The target is a Crp/Fnr family transcriptional regulator from Burkholderiales, with the sequence: MNADEVESLKSRWRGCVWAYTLSDDEAAALLPQLRFVELAAGQAIWHRGDAAEHWVGMGRGSMKLCTTSASGKPVTFMGQAFSWVGEVELIRDQPRLCDAVALSDAVIIKMPKAAFFHLLETNPAFNRFVMLLLSERVTQSMALTLSDRTLDPVAKVAQSLASLFSPSAFPPRSLELQVSQAELAIYCNMSRPRLNAALRQLEAEGLLELGYQIVTLKQLDALRAYRGAASVDSGSQTRPDTA

The starting design is a 72-residue minibinder: MKEEEKKKIEEELDEAIKEKDPDIASELLIKLFRELKTLEDAEELQEMVKEKLGEGSPLYYIANIIIKIRRN

Predicted complex (target, then binder):
Amino acid sequence: MNADEVESLKSRWRGCVWAYTLSDDEAAALLPQLRFVELAAGQAIWHRGDAAEHWVGMGRGSMKLCTTSASGKPVTFMGQAFSWVGEVELIRDQPRLCDAVALSDAVIIKMPKAAFFHLLETNPAFNRFVMLLLSERVTQSMALTLSDRTLDPVAKVAQSLASLFSPSAFPPRSLELQVSQAELAIYCNMSRPRLNAALRQLEAEGLLELGYQIVTLKQLDALRAYRGAASVDSGSQTRPDTA
Amino acid sequence: MKEEEKKKIEEELDEAIKEKDPDIASELLIKLFRELKTLEDAEELQEMVKEKLGEGSPLYYIANIIIKIRRN
Repeated sequence: MNADEVESLKSRWRGCVWAYTLSDDEAAALLPQLRFVELAAGQAIWHRGDAAEHWVGMGRGSMKLCTTSASGKPVTFMGQAFSWVGEVELIRDQPRLCDAVALSDAVIIKMPKAAFFHLLETNPAFNRFVMLLLSERVTQSMALTLSDRTLDPVAKVAQSLASLFSPSAFPPRSLELQVSQAELAIYCNMSRPRLNAALRQLEAEGLLELGYQIVTLKQLDALRAYRGAASVDSGSQTRPDTA
Repeated sequence: MKEEEKKKIEEELDEAIKEKDPDIASELLIKLFRELKTLEDAEELQEMVKEKLGEGSPLYYIANIIIKIRRN
């Protein structure tokens, strides 16, 4: 692990958007409480059932939130770097709802529970940001639910890939995903052959580019809105023209 | 914003846009928004970011969430 990467992140942590809410004095008081932790790919950030003691930001690398369904099948949710996660269990005072695992070598930033609540209670702008973040998570969950109900696997893959990127709260630093197709198949809840076929179709349409264990999104908004030919489309309806 | 203030803000925005490190670029934009005391001035900066970079840029996403925070 490269100590220079950790030191660079310590000098740049205020580039996350919620740091906008902090005064210079607040940021200076917060930094010594933050822990910067290097993780290897596959290491757990936390396990389901652990006490929720930190709000966790991805400074470098990517992660997944995952659990096992009642049938024993692995289920994956959310997986992108550049975001902060784990506030739900802190706010609700509950154990971790699922596992959080590094998908790549990573550097995470851990904010203690006490620091998180101090900011929530004393900094209205930070509190406002957290409310907006929770609102975004609700709409993302609704979008994923609708995607899971579609019969079109290409549209499901397109929208699942787009959902890895925050629409507003945590802007992406890169549209490159370092992820295997095996992991993507789990995330999209489909077989690897169906996933591969869907990815190749999206690449042919110019929406993404496939490489060795890399997927590069070329048109994020188009992927987010993708519906595909086989989706449940009642397309005989005409909408009024509203110039 | 007064025209001379607007010119200074635009110059600082251009420095953020030129920055190759996205963490530094984000930090510069965040600092610039903190200098603007009124919502109207912040909305002018948001529009400058949109004009220069488009709605799909990471810096415009930052501008949008900051405006949402300030509107309440």

The binder presents helices 2 and 4 to the site. Its Ile30, Phe33, Arg34, Ile66, Ile69 and Arg70 surround target Tyr20. The start of helix 2 faces target Arg12 and Arg173, while helix 4 covers a target loop containing Pro167, Pro171 and Pro172. Every structure and binding outcome described here is computed, not measured. All mutations are in the binder.

## Mutant 1: I30Y, R34K, I65V

In the starting design, Ile30 touches target Gly15 and Tyr20, Arg34 rests on target Tyr20, and Ile65 meets target Val17 and Phe129. With these three mutations, predicted binding improves, and the mutant becomes the running best.

Tyr30 hydrogen-bonds to the target backbone at Gly15, Cys16 and Val17, and Lys34 does so at Tyr20 and Leu22. Val65 contacts target Val17, Ser168 and Pro171, while binder Asp21 gains a salt bridge to target Arg12. The backbone bonds plausibly help, although no mutation can be credited alone.

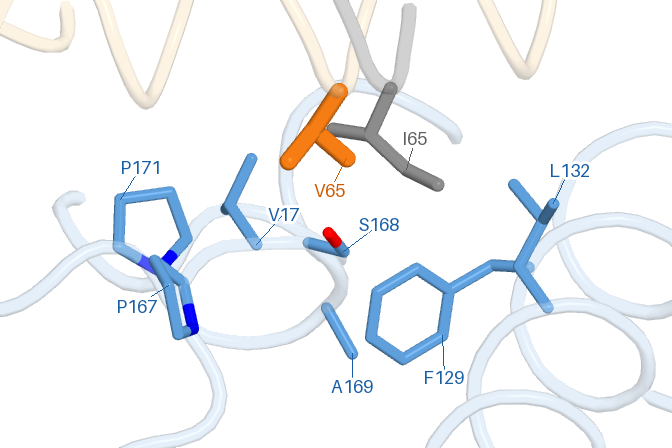
I65V, with the old side chain gray, the new one orange, and target residues including Val17, Phe129 and Pro171 blue. Each close-up shows one of several predicted models, with close polar atoms joined by dashes; some don't hold up in repeat predictions, and the text doesn't count them.

## Mutant 2: D23E, S26Y, N72F

Asp23 forms a salt bridge with target Arg173, Ser26 grazes target Gly15, and Asn72 lies against target Arg128. Modelled in the complex, this mutant seems no different as a binder, and the running best stands.

Glu23 pairs with target Arg60 and Arg173, Tyr26 bonds to the backbone of target Pro172, and Phe72 adds target Met131 and Leu132. Extra contacts evidently do not guarantee a gain.

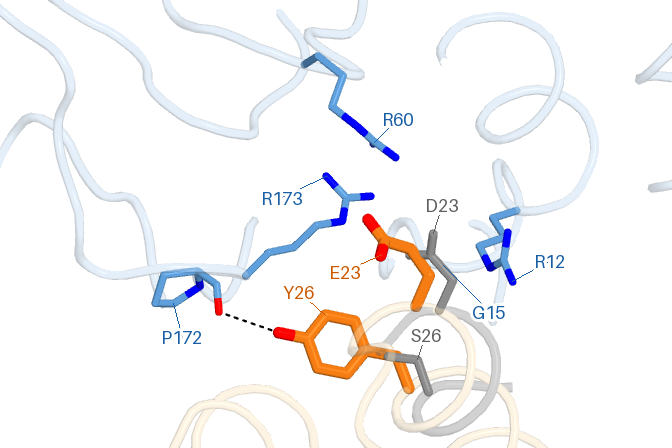
D23E and S26Y, with target Arg12, Gly15, Arg60, Pro172 and Arg173.

## Mutant 3: I24V, K34Y

Ile24 has no stable target contact, whereas Lys34 bonds to the backbone of target Tyr20 and Leu22. Together the mutations compromise predicted affinity, and neither is kept.

Val24 also lacks a stable partner. Tyr34 bonds to the target backbone at Ala19 and Tyr20 but not Leu22, and binder Asp21 loses its salt bridge. The bulky ring may shift how helix 2 sits.

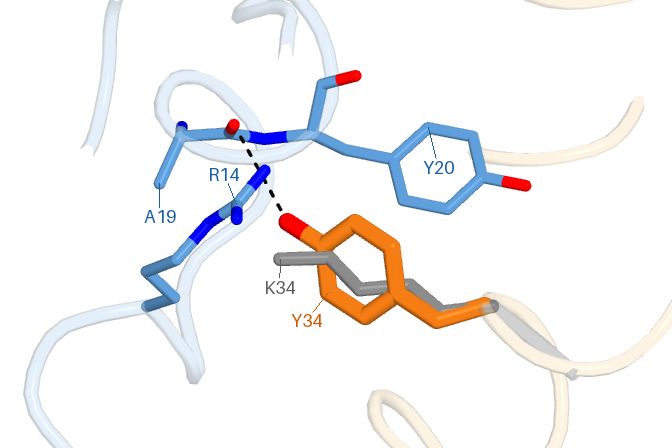
K34Y near target Arg14, Ala19 and Tyr20, with the old binder superimposed on the new pose.

## Mutant 4: K34V

Lys34, with its bonds to target Tyr20 and Leu22, now changes alone. The prediction flags a large affinity loss, so lysine stays.

Val34 still touches target Tyr20, but its side chain cannot donate hydrogen bonds. Those bonds probably outweigh the cost of placing lysine near the like charge of target Arg14.

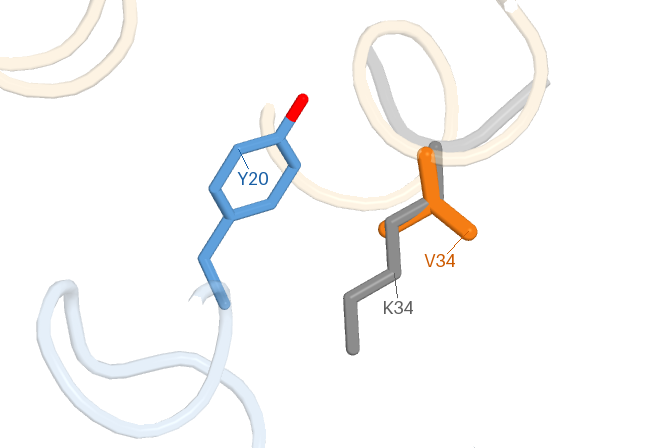
K34V beside target Tyr20, with the old binder superimposed on the new pose.

## Mutant 5: P58A

Pro58, in helix 4, only brushes target Pro171, Pro172 and Arg173. The mutant is predicted to bind less tightly than the running best and is set aside.

Ala58 remains in marginal contact with both target prolines, so the contacts do not explain the loss. Proline's rigidity may help shape this part of the binder.

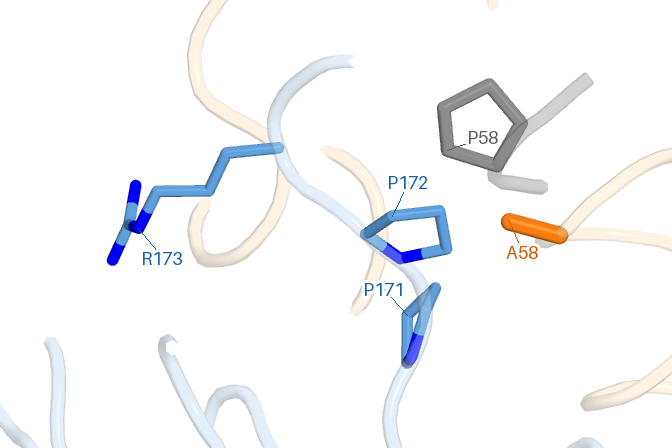
P58A, with target Pro171, Pro172 and Arg173.

## Mutant 6: F33T, I66A

Phe33 and Ile66 press on target Tyr20 from different helices. With this pair of mutations, computed binding suffers, and the running best is unchanged.

Neither smaller residue holds a target contact, and binder Asp21 loses its salt bridge. The likely cause is a thinner hydrophobic enclosure around the target's aromatic ring.

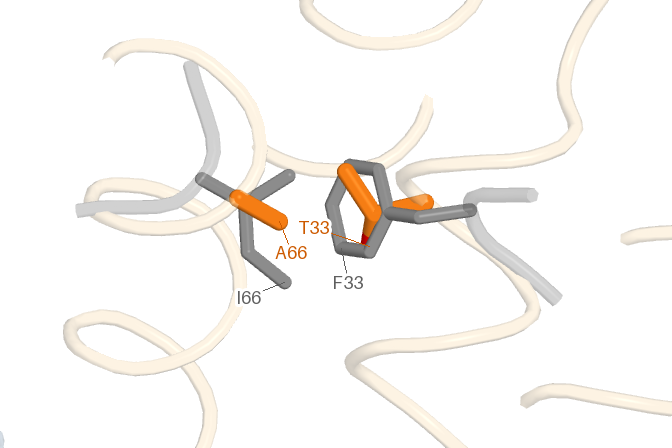
F33T and I66A, with the old binder superimposed on the new pose and no target residue near enough to draw.

## Mutant 7: E27I

Glu27, in helix 2, lies against target Arg14 without forming a salt bridge. In the modelled complex, the mutant appears to be a stronger binder, and it becomes the running best.

Ile27 keeps that contact and adds target Gly15. Despite the nearby positive charge, this position seems to benefit more from nonpolar packing than from an acid.

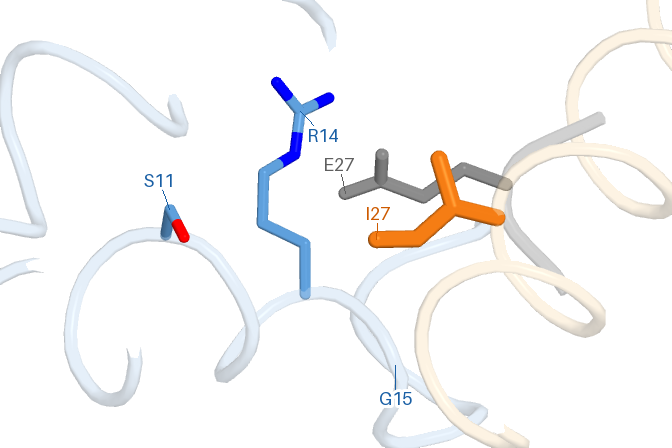
E27I, with target Ser11, Arg14 and Gly15.

## Mutant 8: D21N, D23N

Asp21, in a loop, forms a salt bridge with target Arg12, and Asp23 pairs with target Arg12 and Arg173. Introducing both amides lowers predicted affinity, so the aspartates stay.

The asparagines still touch target Arg12, but the salt bridges disappear. Since side-chain size hardly changes, lost charge at one or both positions is the probable cause.

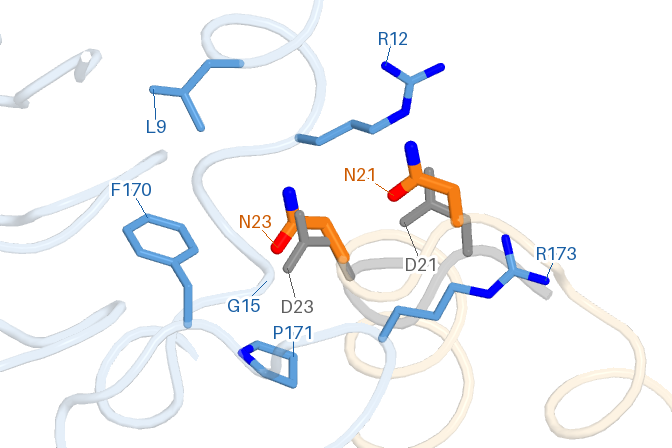
D21N and D23N, with target residues including Arg12 and Arg173.

## Mutant 9: Y30Q, N72G

Tyr30 bonds to the target backbone from Gly15 to Val17, and the terminal Asn72 touches target Arg128. The prediction flags an affinity gain, and both mutations are carried forward.

Gln30 bonds to the target backbone at Arg14, Cys16 and Tyr20, and binder Ser26 gains a bond to that of Gly15. Gly72 scarcely reaches target Arg128. An amide, able to donate and accept hydrogen bonds, may fit this backbone better than a large phenol, though the two mutations are not separated.

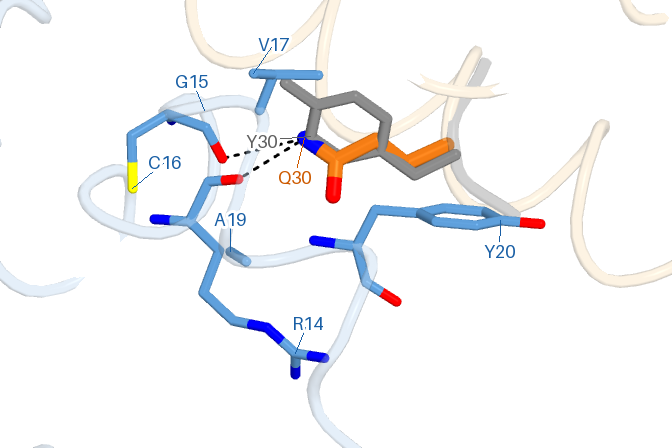
Y30Q, with target residues including Arg14, Cys16 and Tyr20.

## Mutant 10: I62M

Ile62, in helix 4, rests on target Pro171. The mutant is expected to bind about as tightly as the running best and is not adopted.

Met62 keeps that contact and also reaches target Val17, suggesting that either hydrophobic side chain is adequate.

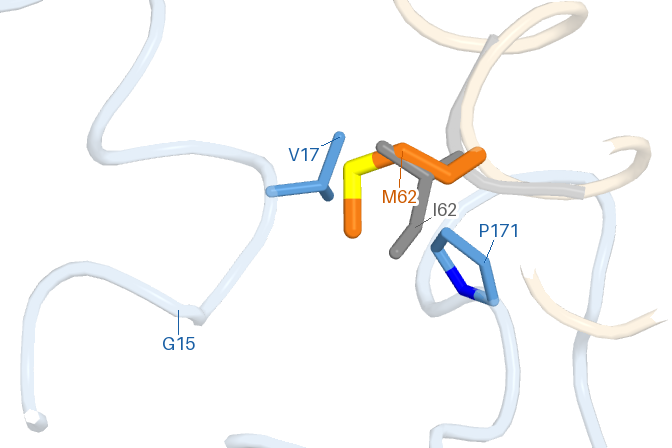
I62M, with target Gly15, Val17 and Pro171.

## Mutant 11: Y61I

Tyr61 lies across target Pro167, Pro171, Pro172 and Leu220. With Y61I, predicted binding is essentially unaffected, and tyrosine stays.

Ile61 touches target Ser168 and Pro171, while binder Ile69 trades target Tyr20 and Thr21 for Ala125. An aromatic ring appears dispensable against this proline-rich loop.

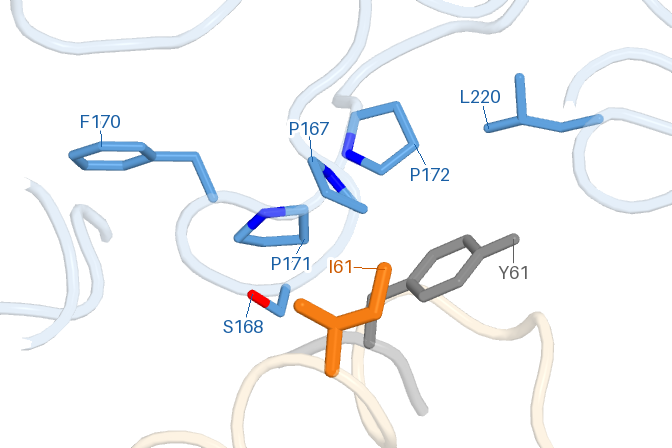
Y61I, with target residues including Pro167, Ser168 and Pro171.

## Mutant 12: I27E, Q30I, I62H

Ile27 touches target Arg12, Arg14 and Gly15, Gln30 bonds to the target backbone, and Ile62 meets target Pro171. As modelled, this mutant is a much weaker binder, and it is dropped.

Ile30 makes no hydrogen bonds to the target, and binder Ser26 loses its own. Glu27 pairs with target Arg12, but binder Asp21 and Asp23 no longer do. His62 touches target Val17 and Pro171. Disruption of the polar network along helix 2 is a reasonable explanation, although histidine may contribute.

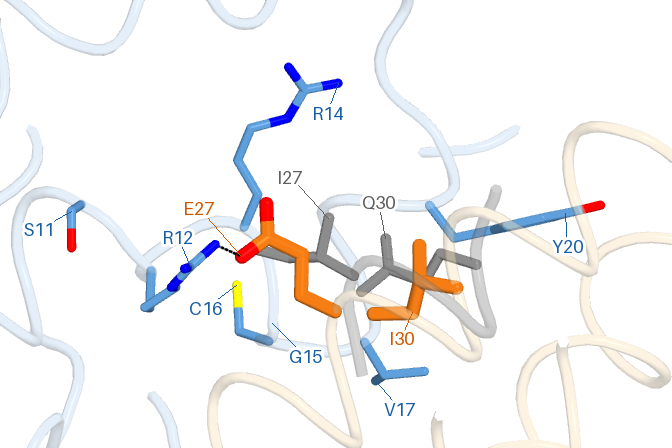
Q30I and I27E, with target residues including Arg12, Gly15 and Tyr20.

## Mutant 13: K34L, P58A, Y61K

Lys34 bonds to the target backbone, Pro58 now rests on target Arg173, and Tyr61 covers the target's proline-rich loop. The combination reduces computed affinity and is not kept.

Leu34 retains only packing against target Tyr20, and Ala58 makes little contact. Lys61 pairs with target Asp221 but also approaches target Arg224, a like charge. The loss agrees with the single mutations at 34 and 58, leaving the effect of Lys61 unresolved.

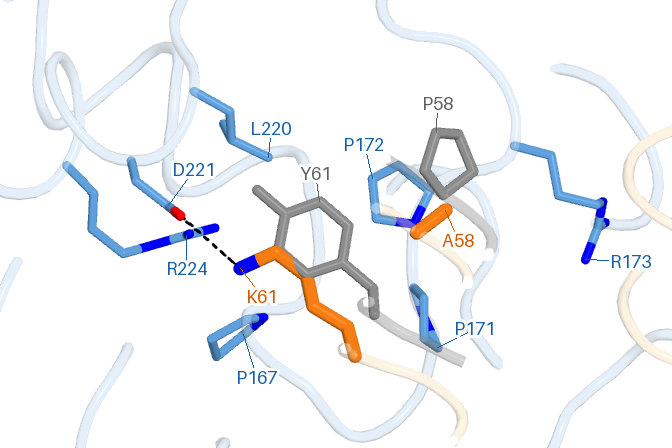
Y61K and P58A, with target residues including Pro171, Arg173, Asp221 and Arg224.

## Mutant 14: D21N, F33N, R70Q

Asp21 pairs with target Arg12, while Phe33 and Arg70 flank target Tyr20, the arginine also hydrogen-bonding to it. The prediction flags a large affinity loss, and the running best stands.

The mutant cannot be placed reliably on the target, so its contacts are unknown. It may suffer from weakening two parts of the interface at once.

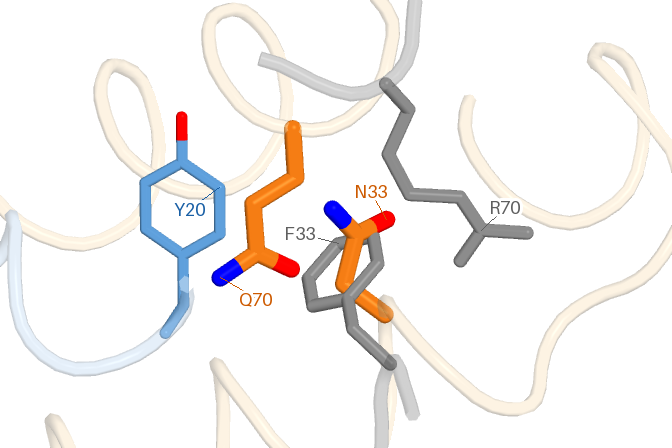
F33N and R70Q, with target Tyr20.

## Mutant 15: D23A, Y61Q, I66T

Asp23 bridges target Arg12 and Arg173, Tyr61 spans the target's prolines, and Ile66 touches target Tyr20. The mutant is predicted to bind less tightly than the running best and is discarded.

Ala23 touches target Arg12 with no salt bridge, Gln61 keeps only target Pro167, and Thr66 still meets target Tyr20. Lost charge pairing and reduced nonpolar surface could both contribute.

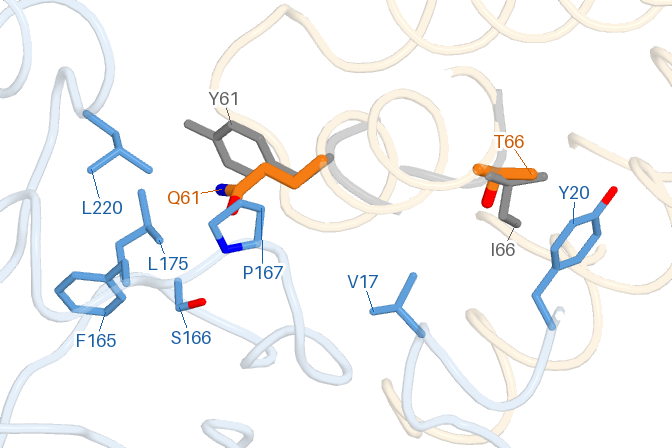
Y61Q and I66T, with target residues including Tyr20, Pro167 and Leu220.

## Mutant 16: D23L, I66L

Besides its salt bridges, Asp23 contacts target Phe82, and Ile66 adjoins target Tyr20. With leucine at both positions, modelled binding suffers, and neither is retained.

Leu23 lies against target Arg12 and Gly15, and Leu66 preserves the tyrosine contact. The missing carboxylate is the likelier cause, consistent with the other uncharged replacements at 23, though none was made alone.

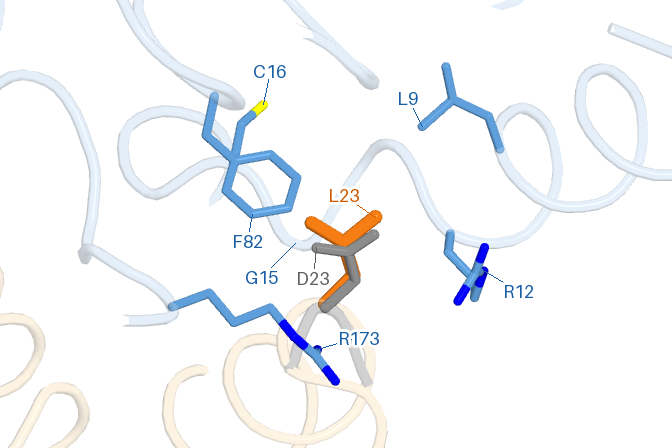
D23L, with target residues including Arg12, Gly15, Phe82 and Arg173.

## Mutant 17: D21F, I27V, K68G

Asp21 pairs with target Arg12, Ile27 contacts target Arg12, Arg14 and Gly15, and Lys68 hydrogen-bonds to target Ser168. In the modelled complex, the mutant appears to bind far more weakly, and it is not adopted.

Phe21 merely skims target Arg173, Val27 keeps only target Arg14, and Gly68 bonds through its backbone to target Arg128 instead. Binder Tyr61 and Val65 also lose target Pro171. Losses along both helices probably accumulate.

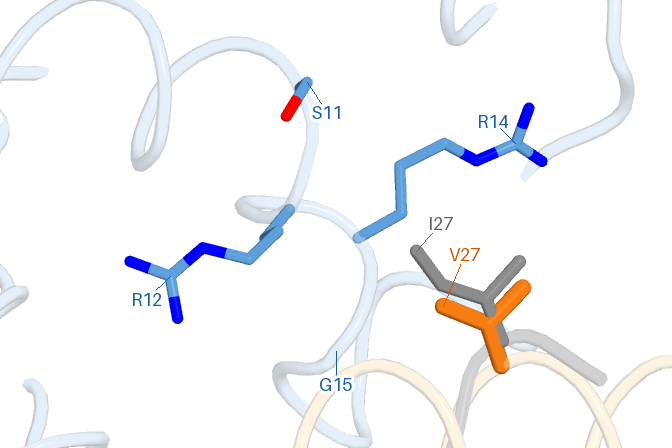
I27V, with target Ser11, Arg12, Arg14 and Gly15.

## The final design

The overall best is mutant 9, which carries E27I, I30Q, R34K, I65V and N72G relative to the start. It is predicted to bind far better than the starting design, through a confidently modelled interface.

Its sequence is: MKEEEKKKIEEELDEAIKEKDPDIASILLQKLFKELKTLEDAEELQEMVKEKLGEGSPLYYIANVIIKIRRG

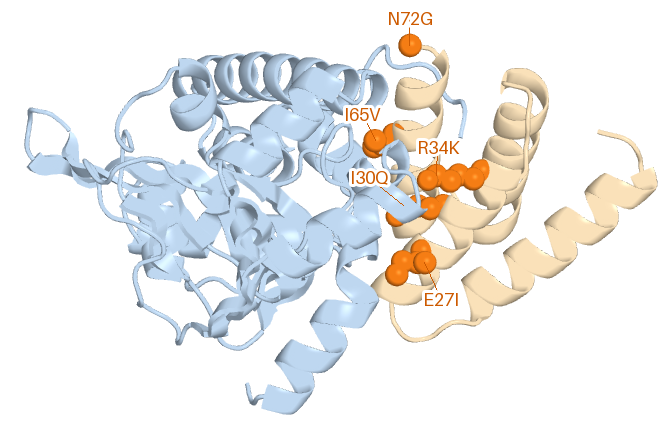
The final complex, with the target pale blue, the binder pale orange, and side chains that differ from the start as orange spheres.

## What the target favors

On helix 2, the predictions favor flexible polar side chains that reach the target backbone: glutamine at binder position 30 and lysine at 34. They prefer isoleucine to glutamate at 27, and acids at 21 and 23 facing target Arg12 and Arg173. Glutamate appears tolerated at 23, although the evidence on both acids comes from combined mutations.

Around target Tyr20, the favored designs keep binder Phe33, Ile66 and Arg70. Against the target's proline-rich loop, they keep binder Pro58 and allow some choice of hydrophobic residue, with tyrosine or isoleucine at 61 and isoleucine or methionine at 62.

The predictions argue against aliphatic residues at 30 or 34, neutralizing the acids, and shrinking the side chains around target Tyr20. Adding bulk at 26 and 72, tried alongside D23E, brings no predicted benefit.